# Antibody Fv variants against a Pantoea DUF3574 domain-containing protein

Target, the DUF3574 domain-containing protein from Pantoea (possibly a single domain of it): MMMQTTLWFDLPSSASSAAGWSQFAERDITPHFPSPLTIYDGRGPQGNRKVLVLLHPADRASSESINALRDKFKNRFATQPVTRIDSLVCAAL

Starting Fv, numbered sequentially along each chain: VH: QVQLVQSGAEVKKPGASVKVSCKASGYTFTYYYMHWVRQAPGQGLEWMGNILPGTGYTNYAEKFKNRVTMTRDTSISTAYMELSRLRSDDTAVYYCARDTLSDDLAYWGQGTLVTVSS VL: DIVMTQSPLSLPVTPGEPASISCRSSQNLTEDGYPSLLEWYLQKPGQSPQLLIYKISERASGVPDRFSGSGSGTDFTLKISRVEAEDVGVYYCFQAFQYPYTFGQGTKVEIK

Backbone model:
Amino acid sequence: MMMQTTLWFDLPSSASSAAGWSQFAERDITPHFPSPLTIYDGRGPQGNRKVLVLLHPADRASSESINALRDKFKNRFATQPVTRIDSLVCAAL
Amino acid sequence: QVQLVQSGAEVKKPGASVKVSCKASGYTFTYYYMHWVRQAPGQGLEWMGNILPGTGYTNYAEKFKNRVTMTRDTSISTAYMELSRLRSDDTAVYYCARDTLSDDLAYWGQGTLVTVSS
Amino acid sequence: DIVMTQSPLSLPVTPGEPASISCRSSQNLTEDGYPSLLEWYLQKPGQSPQLLIYKISERASGVPDRFSGSGSGTDFTLKISRVEAEDVGVYYCFQAFQYPYTFGQGTKVEIK
Repeated sequence: MMMQTTLWFDLPSSASSAAGWSQFAERDITPHFPSPLTIYDGRGPQGNRKVLVLLHPADRASSESINALRDKFKNRFATQPVTRIDSLVCAAL
Repeated sequence: QVQLVQSGAEVKKPGASVKVSCKASGYTFTYYYMHWVRQAPGQGLEWMGNILPGTGYTNYAEKFKNRVTMTRDTSISTAYMELSRLRSDDTAVYYCARDTLSDDLAYWGQGTLVTVSS
Repeated sequence: DIVMTQSPLSLPVTPGEPASISCRSSQNLTEDGYPSLLEWYLQKPGQSPQLLIYKISERASGVPDRFSGSGSGTDFTLKISRVEAEDVGVYYCFQAFQYPYTFGQGTKVEIK
């Protein structure tokens, strides 16, 4: 049984945010979540948004890692809370 | 309360290997990078690398990349640093340190003295 | 590798007087879009290092307000407004801006 989690990372409205995002993804996203993931470029009410979709076990350890990531992004970029959307899924890998 | 408790002092001969342990308690071991920092007698601090215990992902300083291996055992919340092909200038105190969500090293182990002598 | 250069390397102080330690990086650490991951650590005699300042200017929990950090670009400063006897030890600046992470050489603060 797997969980699909979608995270909305709202970036500050500056071109320099792209470099900070790349560092965040390389240090904090990819190493924590080697499972299948996709990052989409999107727009939200506050401008540019990165949408992370990841597939992970439906367990407490994964959920706590995801919440730690949300808190780290908020701290680093001084932004609104990172929206988290969970869906329980059956997935063929 | 966060605690990092390291293994005891070791005496090694040149060419040997040493494996230092760092037992963590008081937090979710898998969340935070564990860093290894060494300090030769009378010298400054030198970052060696880190490991993310949840996945085993590692980053090593180039100086140590061919001789260091960082591992962990999540079932006992313990990180390990192994340094091989020891030489006399590897004599140092080796520290583990846990990072935080602010990307700093707020929690340090007590240090492990490794002496490399013939 | 980012080289962190501290000055002075030895700093004898009189208790009650201010002290200032400089740290210069070989690269800009405050570029837009990058985190400001410049930190200061104190290692008191016989102890493990302890975090004093993170994010250039934020005091760690339990650190007295006589410690302050500042700087931008490549130039960073730790100030102690009034040195106390318990402040002796070696101070290190540290960058976590990019791998490999690096420390300065250390500044030994001692009572003269």

The structures and binding effects described here, however plausible, were computed rather than measured.

## The light-chain loops and CDR-H2

Our calculations indicated that VL D32L/Q98N/Y101E was about neutral toward complex formation. The new residues at VL 32 and 98 only grazed the target. In CDR-L3, VL Y101 had hydrogen-bonded to and rested against target R27, and glutamate substituted a salt bridge, perhaps an even trade. The starting design remained the running best.

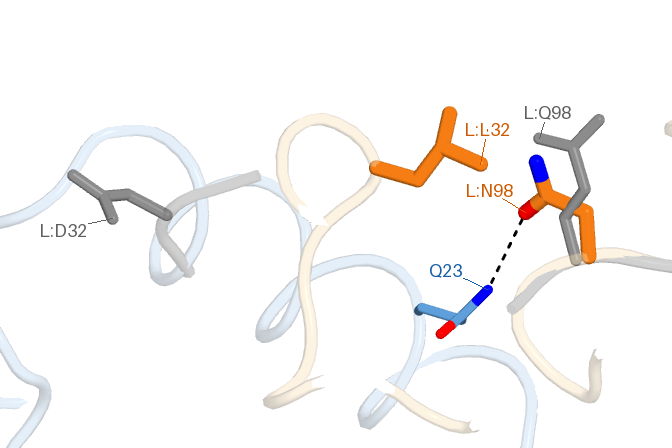
VL D32L/Q98N near target Q23, with the old binder laid onto the new pose; old side chains are gray, new ones orange and target residues blue. Here and below, any dashes link polar atoms that lie close in one sampled model; only those that persist from model to model count as bonds in the text.

I'd call VL D32N/G33L roughly neutral for predicted binding. In CDR-L1, VL G33 had made a backbone hydrogen bond with target G20, whereas both new residues merely brushed the target around S16. That bond appeared dispensable, and neither mutation was kept.

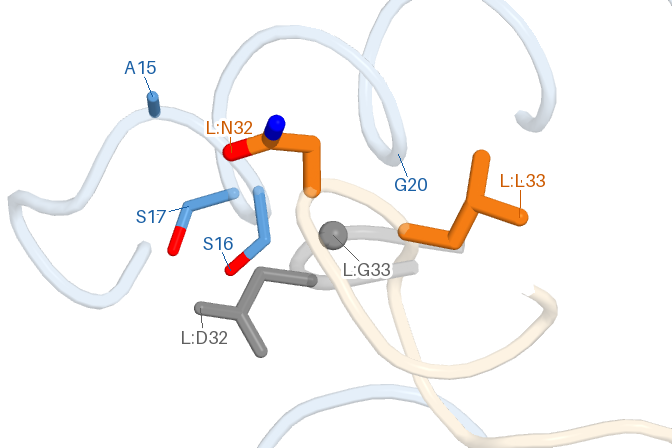
VL D32N/G33L beside target A15, S16, S17 and G20.

For VH Y57N/VL Y101K, the prediction was strongly unfavorable. No reliable pose emerged, so only the old contacts offered clues. Asparagine removed the CDR-H2 ring lying on target P31, and lysine may have been repelled by target R27.

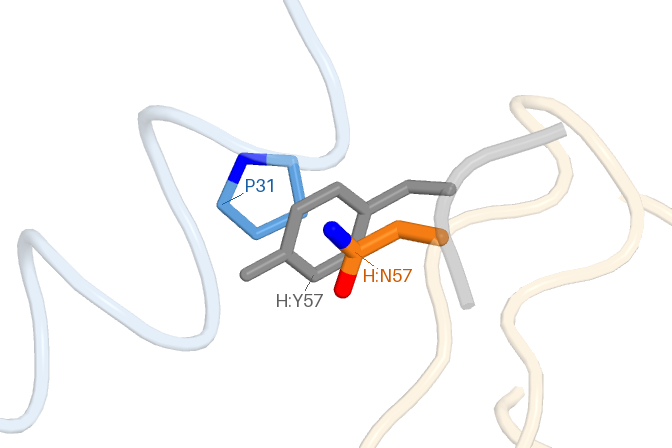
VH Y57N with target P31.

## CDR-H1 and CDR-L1 against the target helices

The calculations indicated that VH Y31F/VL Y34F favored complex formation, and it became the running best. VH 31 gave up its hydrogen bond to target E64, kept its backbone bond to H32, and settled against H32, S65 and A68. VL 34 extended its contact from target A19 to G20 and Q23. Losing the hydroxyls may have let the rings sit closer, though neither mutation was tested alone.

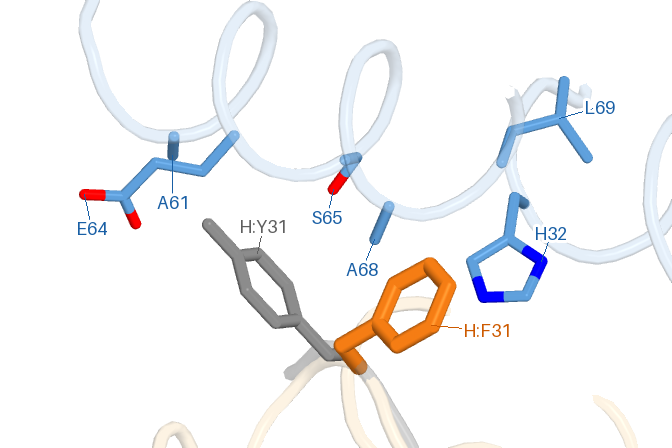
VH Y31F among target H32, E64, S65, A68 and L69.

I'd call VH L52M/VL F34P a loser for predicted binding. Methionine in CDR-H2 retained target H32 but lost P31. Proline gave up the aromatic contacts along target A19, G20 and Q23 and scarcely reached R76 and F77. Reduced surface coverage at both sites was a plausible cause.

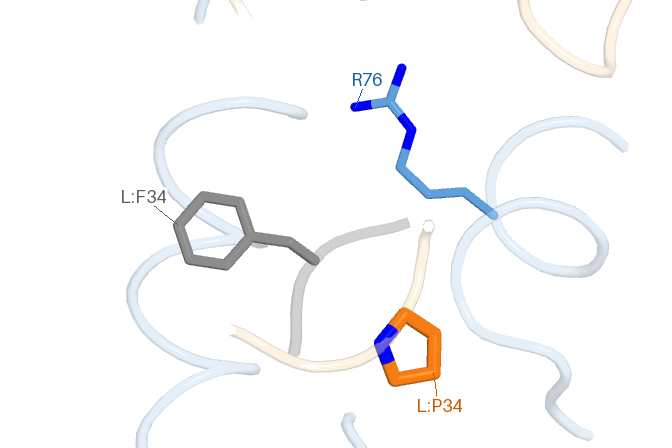
VL F34P near target R76, with the old binder laid onto the new pose.

VH L52V/VL E31L/P35A came out favorable in the predictions and became the running best. Valine preserved the contacts with target P31 and H32. VL L31 reached target S16, where glutamate had made no lasting contact. VL A35 still leaned on target R76 and added a backbone hydrogen bond to it, which fits alanine having the amide hydrogen that proline lacks. VH D99 also gained a salt bridge with target K72. The credit could not be divided.

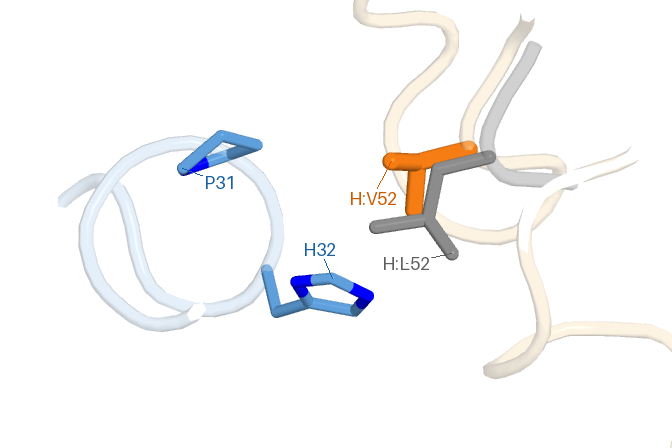
VH L52V against target P31 and H32.

Our calculations indicated that VH F31Y/Y33L strongly disfavored complex formation. Tyrosine at VH 31 shifted toward target E64, losing H32, S65 and K72. Leucine at VH 33 lost the hydrogen bond to the target R27 backbone and hardly reached H32. The VH D99 salt bridge vanished too, suggesting that CDR-H1 helped seat its neighbors.

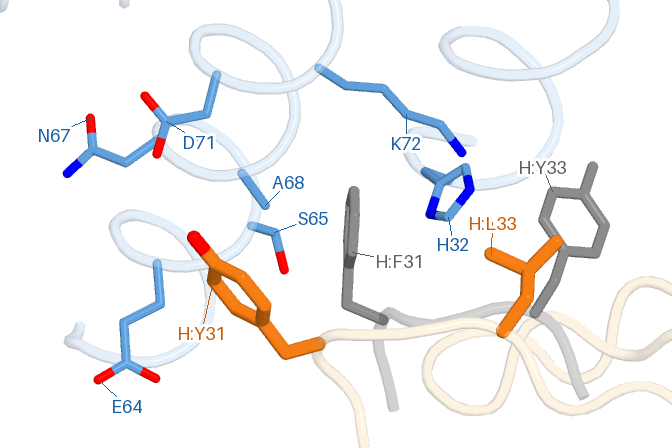
VH F31Y/Y33L with target H32, E64, S65, A68 and K72.

## CDR-H3 and the surrounding loops

I'd rate VH L101F/D103S/VL Y99L a loser in modelled binding. Phenylalanine still covered target A68 and K72 but lacked the backbone bond to N75. Serine forfeited the salt bridges of VH D103 with target K72 and R76, and VL 99 let go of target R27. A new bridge from VH D104 to target R27 apparently did not compensate.

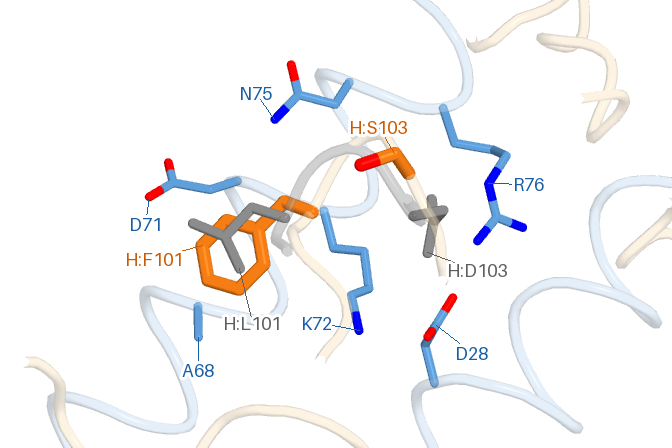
VH L101F/D103S facing target D28, A68, K72, N75 and R76.

For VH L101K/VL D32N, the computed effect was very unfavorable. Lysine kept the backbone bond to target N75 but traded leucine's contacts with A68 and K72 for D71; a positive charge may have been unwelcome near K72. VL D32 had by then acquired a backbone bond to target S14, which the asparagine variant lost.

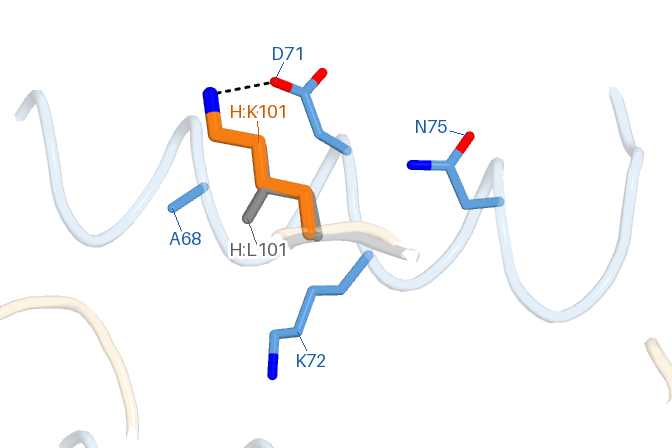
VH L101K with target A68, D71, K72 and N75.

The calculations indicated that VH T55L/VL D32K strongly disfavored the complex. In CDR-H2, leucine lay against target P31, H32 and P34 but could not reproduce threonine's hydrogen bond to the P31 backbone. Lysine retained the backbone bond to target S14 without the accompanying packing. VH F31 and L101 both lost target K72, so the disturbance seemed to spread.

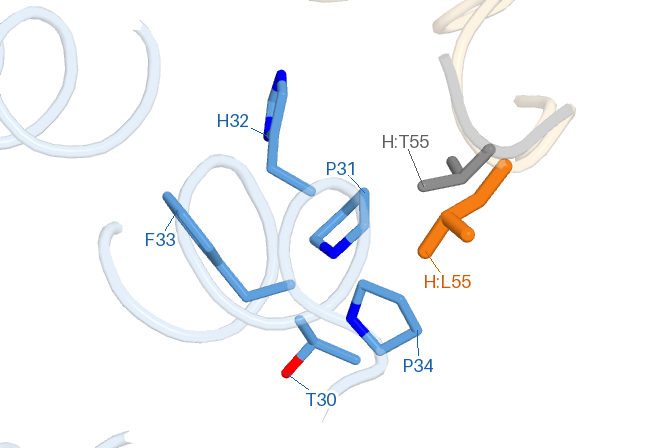
VH T55L beside target P31, H32 and P34.

I'd call VL G33S/A96S/F97L a loser for expected binding. The CDR-L3 backbone bonds to target R27 and Q23 survived, and VL S33 gained hydrogen bonds to target S16. However, VL L31, D32 and L37 lost their respective contacts with target S16, S14 and R76, which may have outweighed the gain.

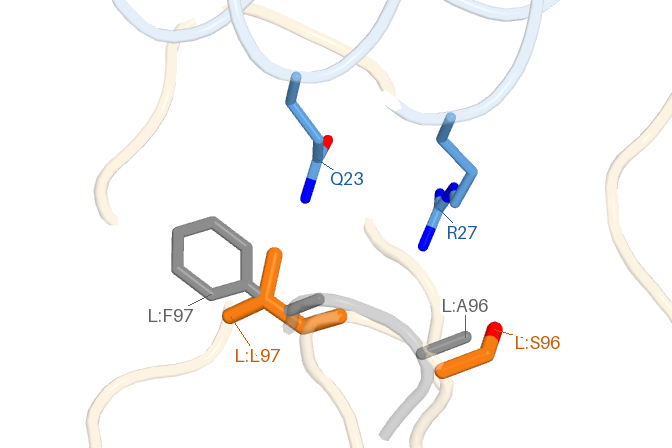
VL A96S/F97L with target Q23 and R27.

## CDR-H1 and CDR-L1 side chains

VH F31K/VL L31D was predicted to be highly unfavorable. The complex could not be modelled with confidence. Both mutations put charges where hydrophobic side chains had met the target, VH F31 between H32 and K72 and VL L31 at S16. The cost of burying those charges was a possible explanation.

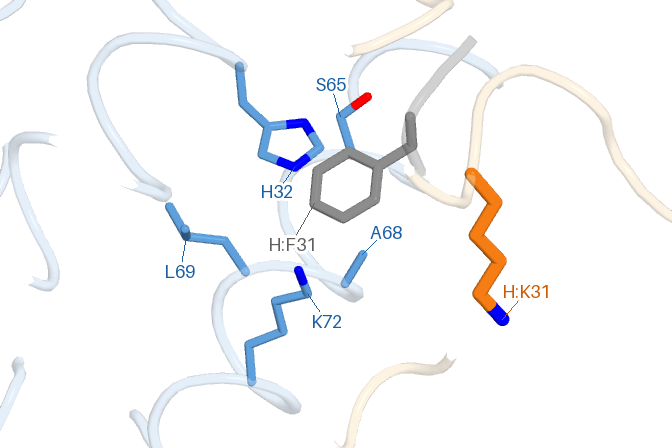
VH F31K with target H32, S65, A68, L69 and K72.

Our calculations indicated that VH T28S/VL F34Y favored complex formation, making it the running best. VH 28 only skimmed target E64 before and after. VL F34 had been lying on target P12, S16, S17, G20 and F77; tyrosine sat among G20, Q23, R76 and F77 and hydrogen-bonded to Q23 and R76. It was the likelier contributor, though not isolated. The original tyrosine had made no such bonds, so its value probably depended on the remodelled loop.

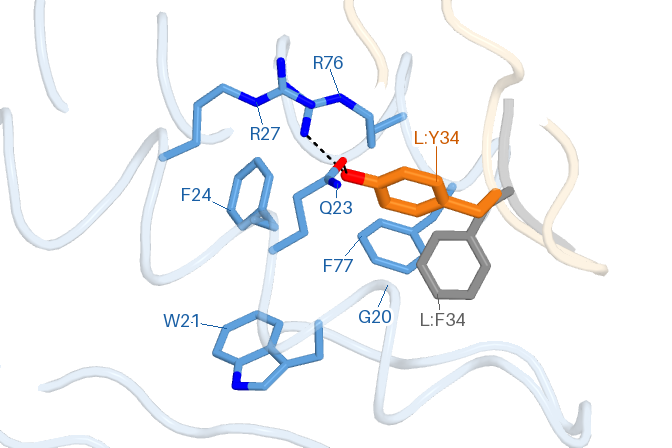
VL F34Y among target G20, Q23, R76 and F77.

## Polar contacts around target R27 and P31

I'd call VH Y33Q/D103L/VL F97M a heavy loser for predicted binding. Glutamine kept the bond to the target R27 backbone and added one to H32, while methionine preserved the backbone bond to Q23. Leucine touched target R27 and R76 but sacrificed the salt bridges to K72 and R76. Escaping the like charge of target D28 seemed poor compensation, and VH F31 also came away from target H32 and K72.

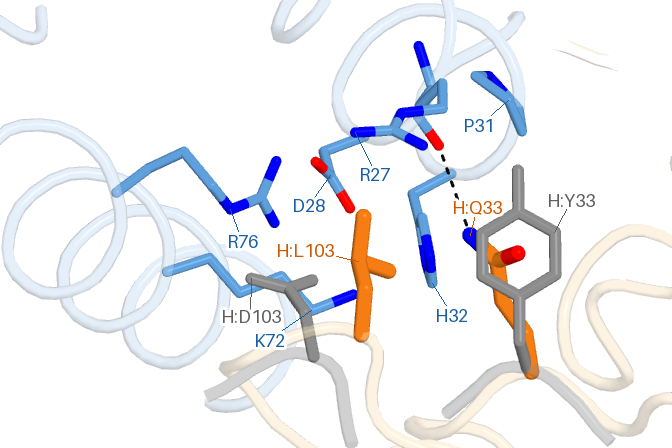
VH Y33Q/D103L with target R27, D28, H32, K72 and R76.

For VH T55I/VL F97W, the modelled outcome was strongly unfavorable. Isoleucine, though branched like threonine, lost the hydrogen bond to target P31 and the contact with H32. VL W97 kept its backbone bond to target Q23 and added one to R27. Together with the earlier leucine, this suggested that the threonine hydroxyl mattered, although both tests included another mutation.

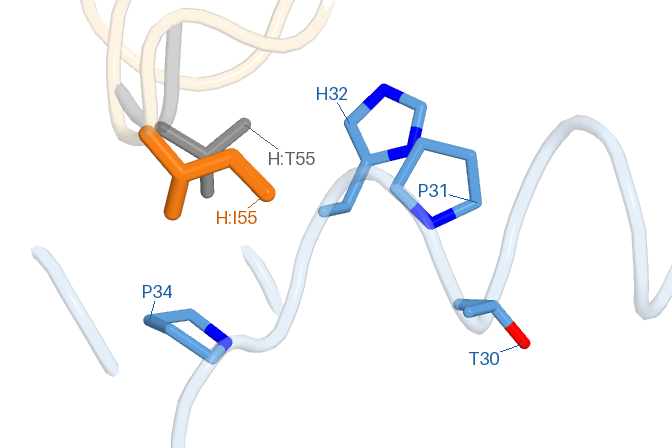
VH T55I beside target P31, H32 and P34.

## CDR-L1 and its partners across the interface

The calculations indicated that VL G33D/Y101H was about neutral toward complex formation, and it was not kept. Where glycine had barely reached the target, aspartate contacted P12 and hydrogen-bonded to S14. Histidine largely surrendered tyrosine's hold on target R27. Gain and loss may have cancelled.

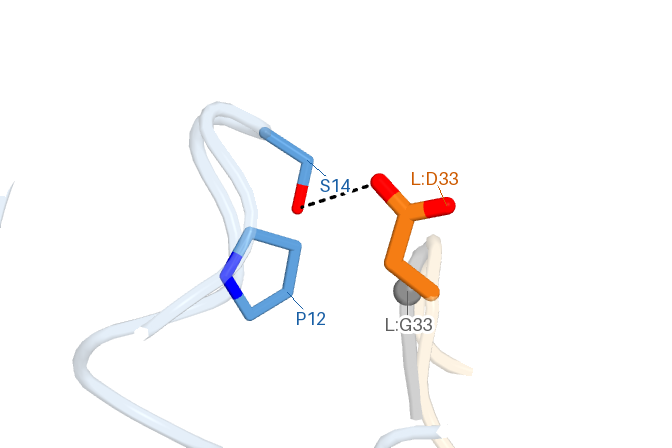
VL G33D with target P12 and S14.

I'd call VH V52S/VL Y34H about neutral for predicted binding, so the running best stood. Serine stayed against target P31 and hydrogen-bonded to its backbone and to H32. Histidine retained only target F77, losing the bonds to Q23 and R76. The new heavy-chain bonds may have offset that loss.

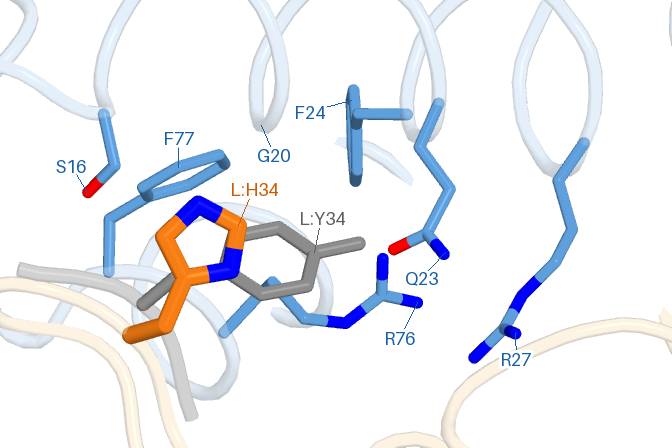
VL Y34H with target G20, Q23, R76 and F77.

VH V52L/VL A35E was strongly unfavorable in the predictions. Leucine touched target P31 and H32 as valine had, and glutamate kept the backbone bond to R76 while adding contact with A78. These local contacts did not explain the drop. Elsewhere, VH F31, Y33 and L101 lost target K72, H32 and A68 respectively, hinting that the larger side chains had shifted the fit.

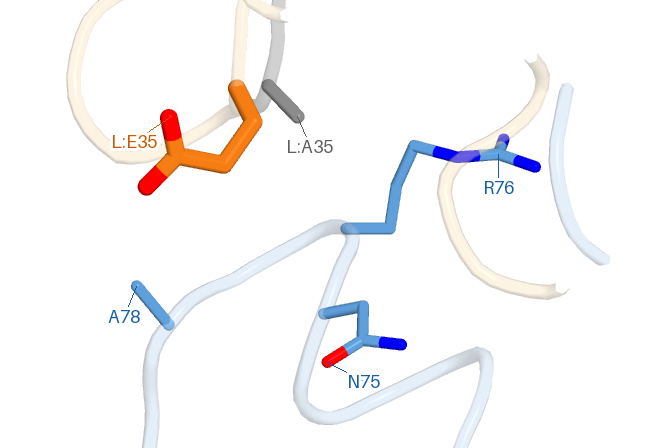
VL A35E beside target N75, R76 and A78.

## What the target wants from a binder

The best design carried VH T28S/Y31F/L52V and VL E31L/P35A, with VL 34 back at tyrosine. It had a confidently modelled interface and was predicted to bind far better than the start.

Its sequence: VH: QVQLVQSGAEVKKPGASVKVSCKASGYSFTFYYMHWVRQAPGQGLEWMGNIVPGTGYTNYAEKFKNRVTMTRDTSISTAYMELSRLRSDDTAVYYCARDTLSDDLAYWGQGTLVTVSS VL: DIVMTQSPLSLPVTPGEPASISCRSSQNLTLDGYASLLEWYLQKPGQSPQLLIYKISERASGVPDRFSGSGSGTDFTLKISRVEAEDVGVYYCFQAFQYPYTFGQGTKVEIK

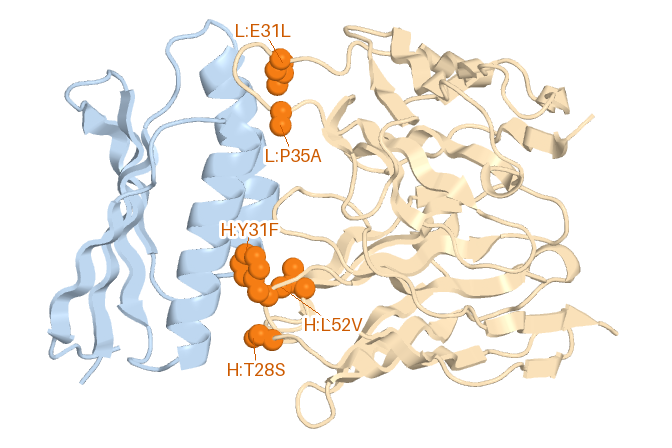
The whole final complex, with the target pale blue, the binder pale orange and side chains differing from the start as orange spheres.

Because mutations came in groups, individual preferences remained inferences. Around target P31 and H32, the predictions favored phenylalanine at VH 31, tyrosines at VH 33 and 57, a small residue at VH 52 and hydrogen-bonding threonine at VH 55. Along the target helix bearing K72 and R76, they favored leucine at VH 101 flanked by the salt-bridging VH D99 and D103.

In the light chain, the predictions favored leucine at VL 31 against target S16, and alanine at VL 35 with its backbone free to bond to target R76. Tyrosine suited VL 34, linking target Q23 and R76, and VL 101, holding target R27, though both showed some tolerance. VL 96 and 97 bonded through their backbones.

Variants were predicted to fare worse when they placed lysine at VH 31, VH 101 or VL 101, put acidic residues at VL 31 or 35, made VH 55 hydrophobic, or removed the charge at VH 103. Extra local contacts were no guarantee of improvement when neighboring residues lost their own.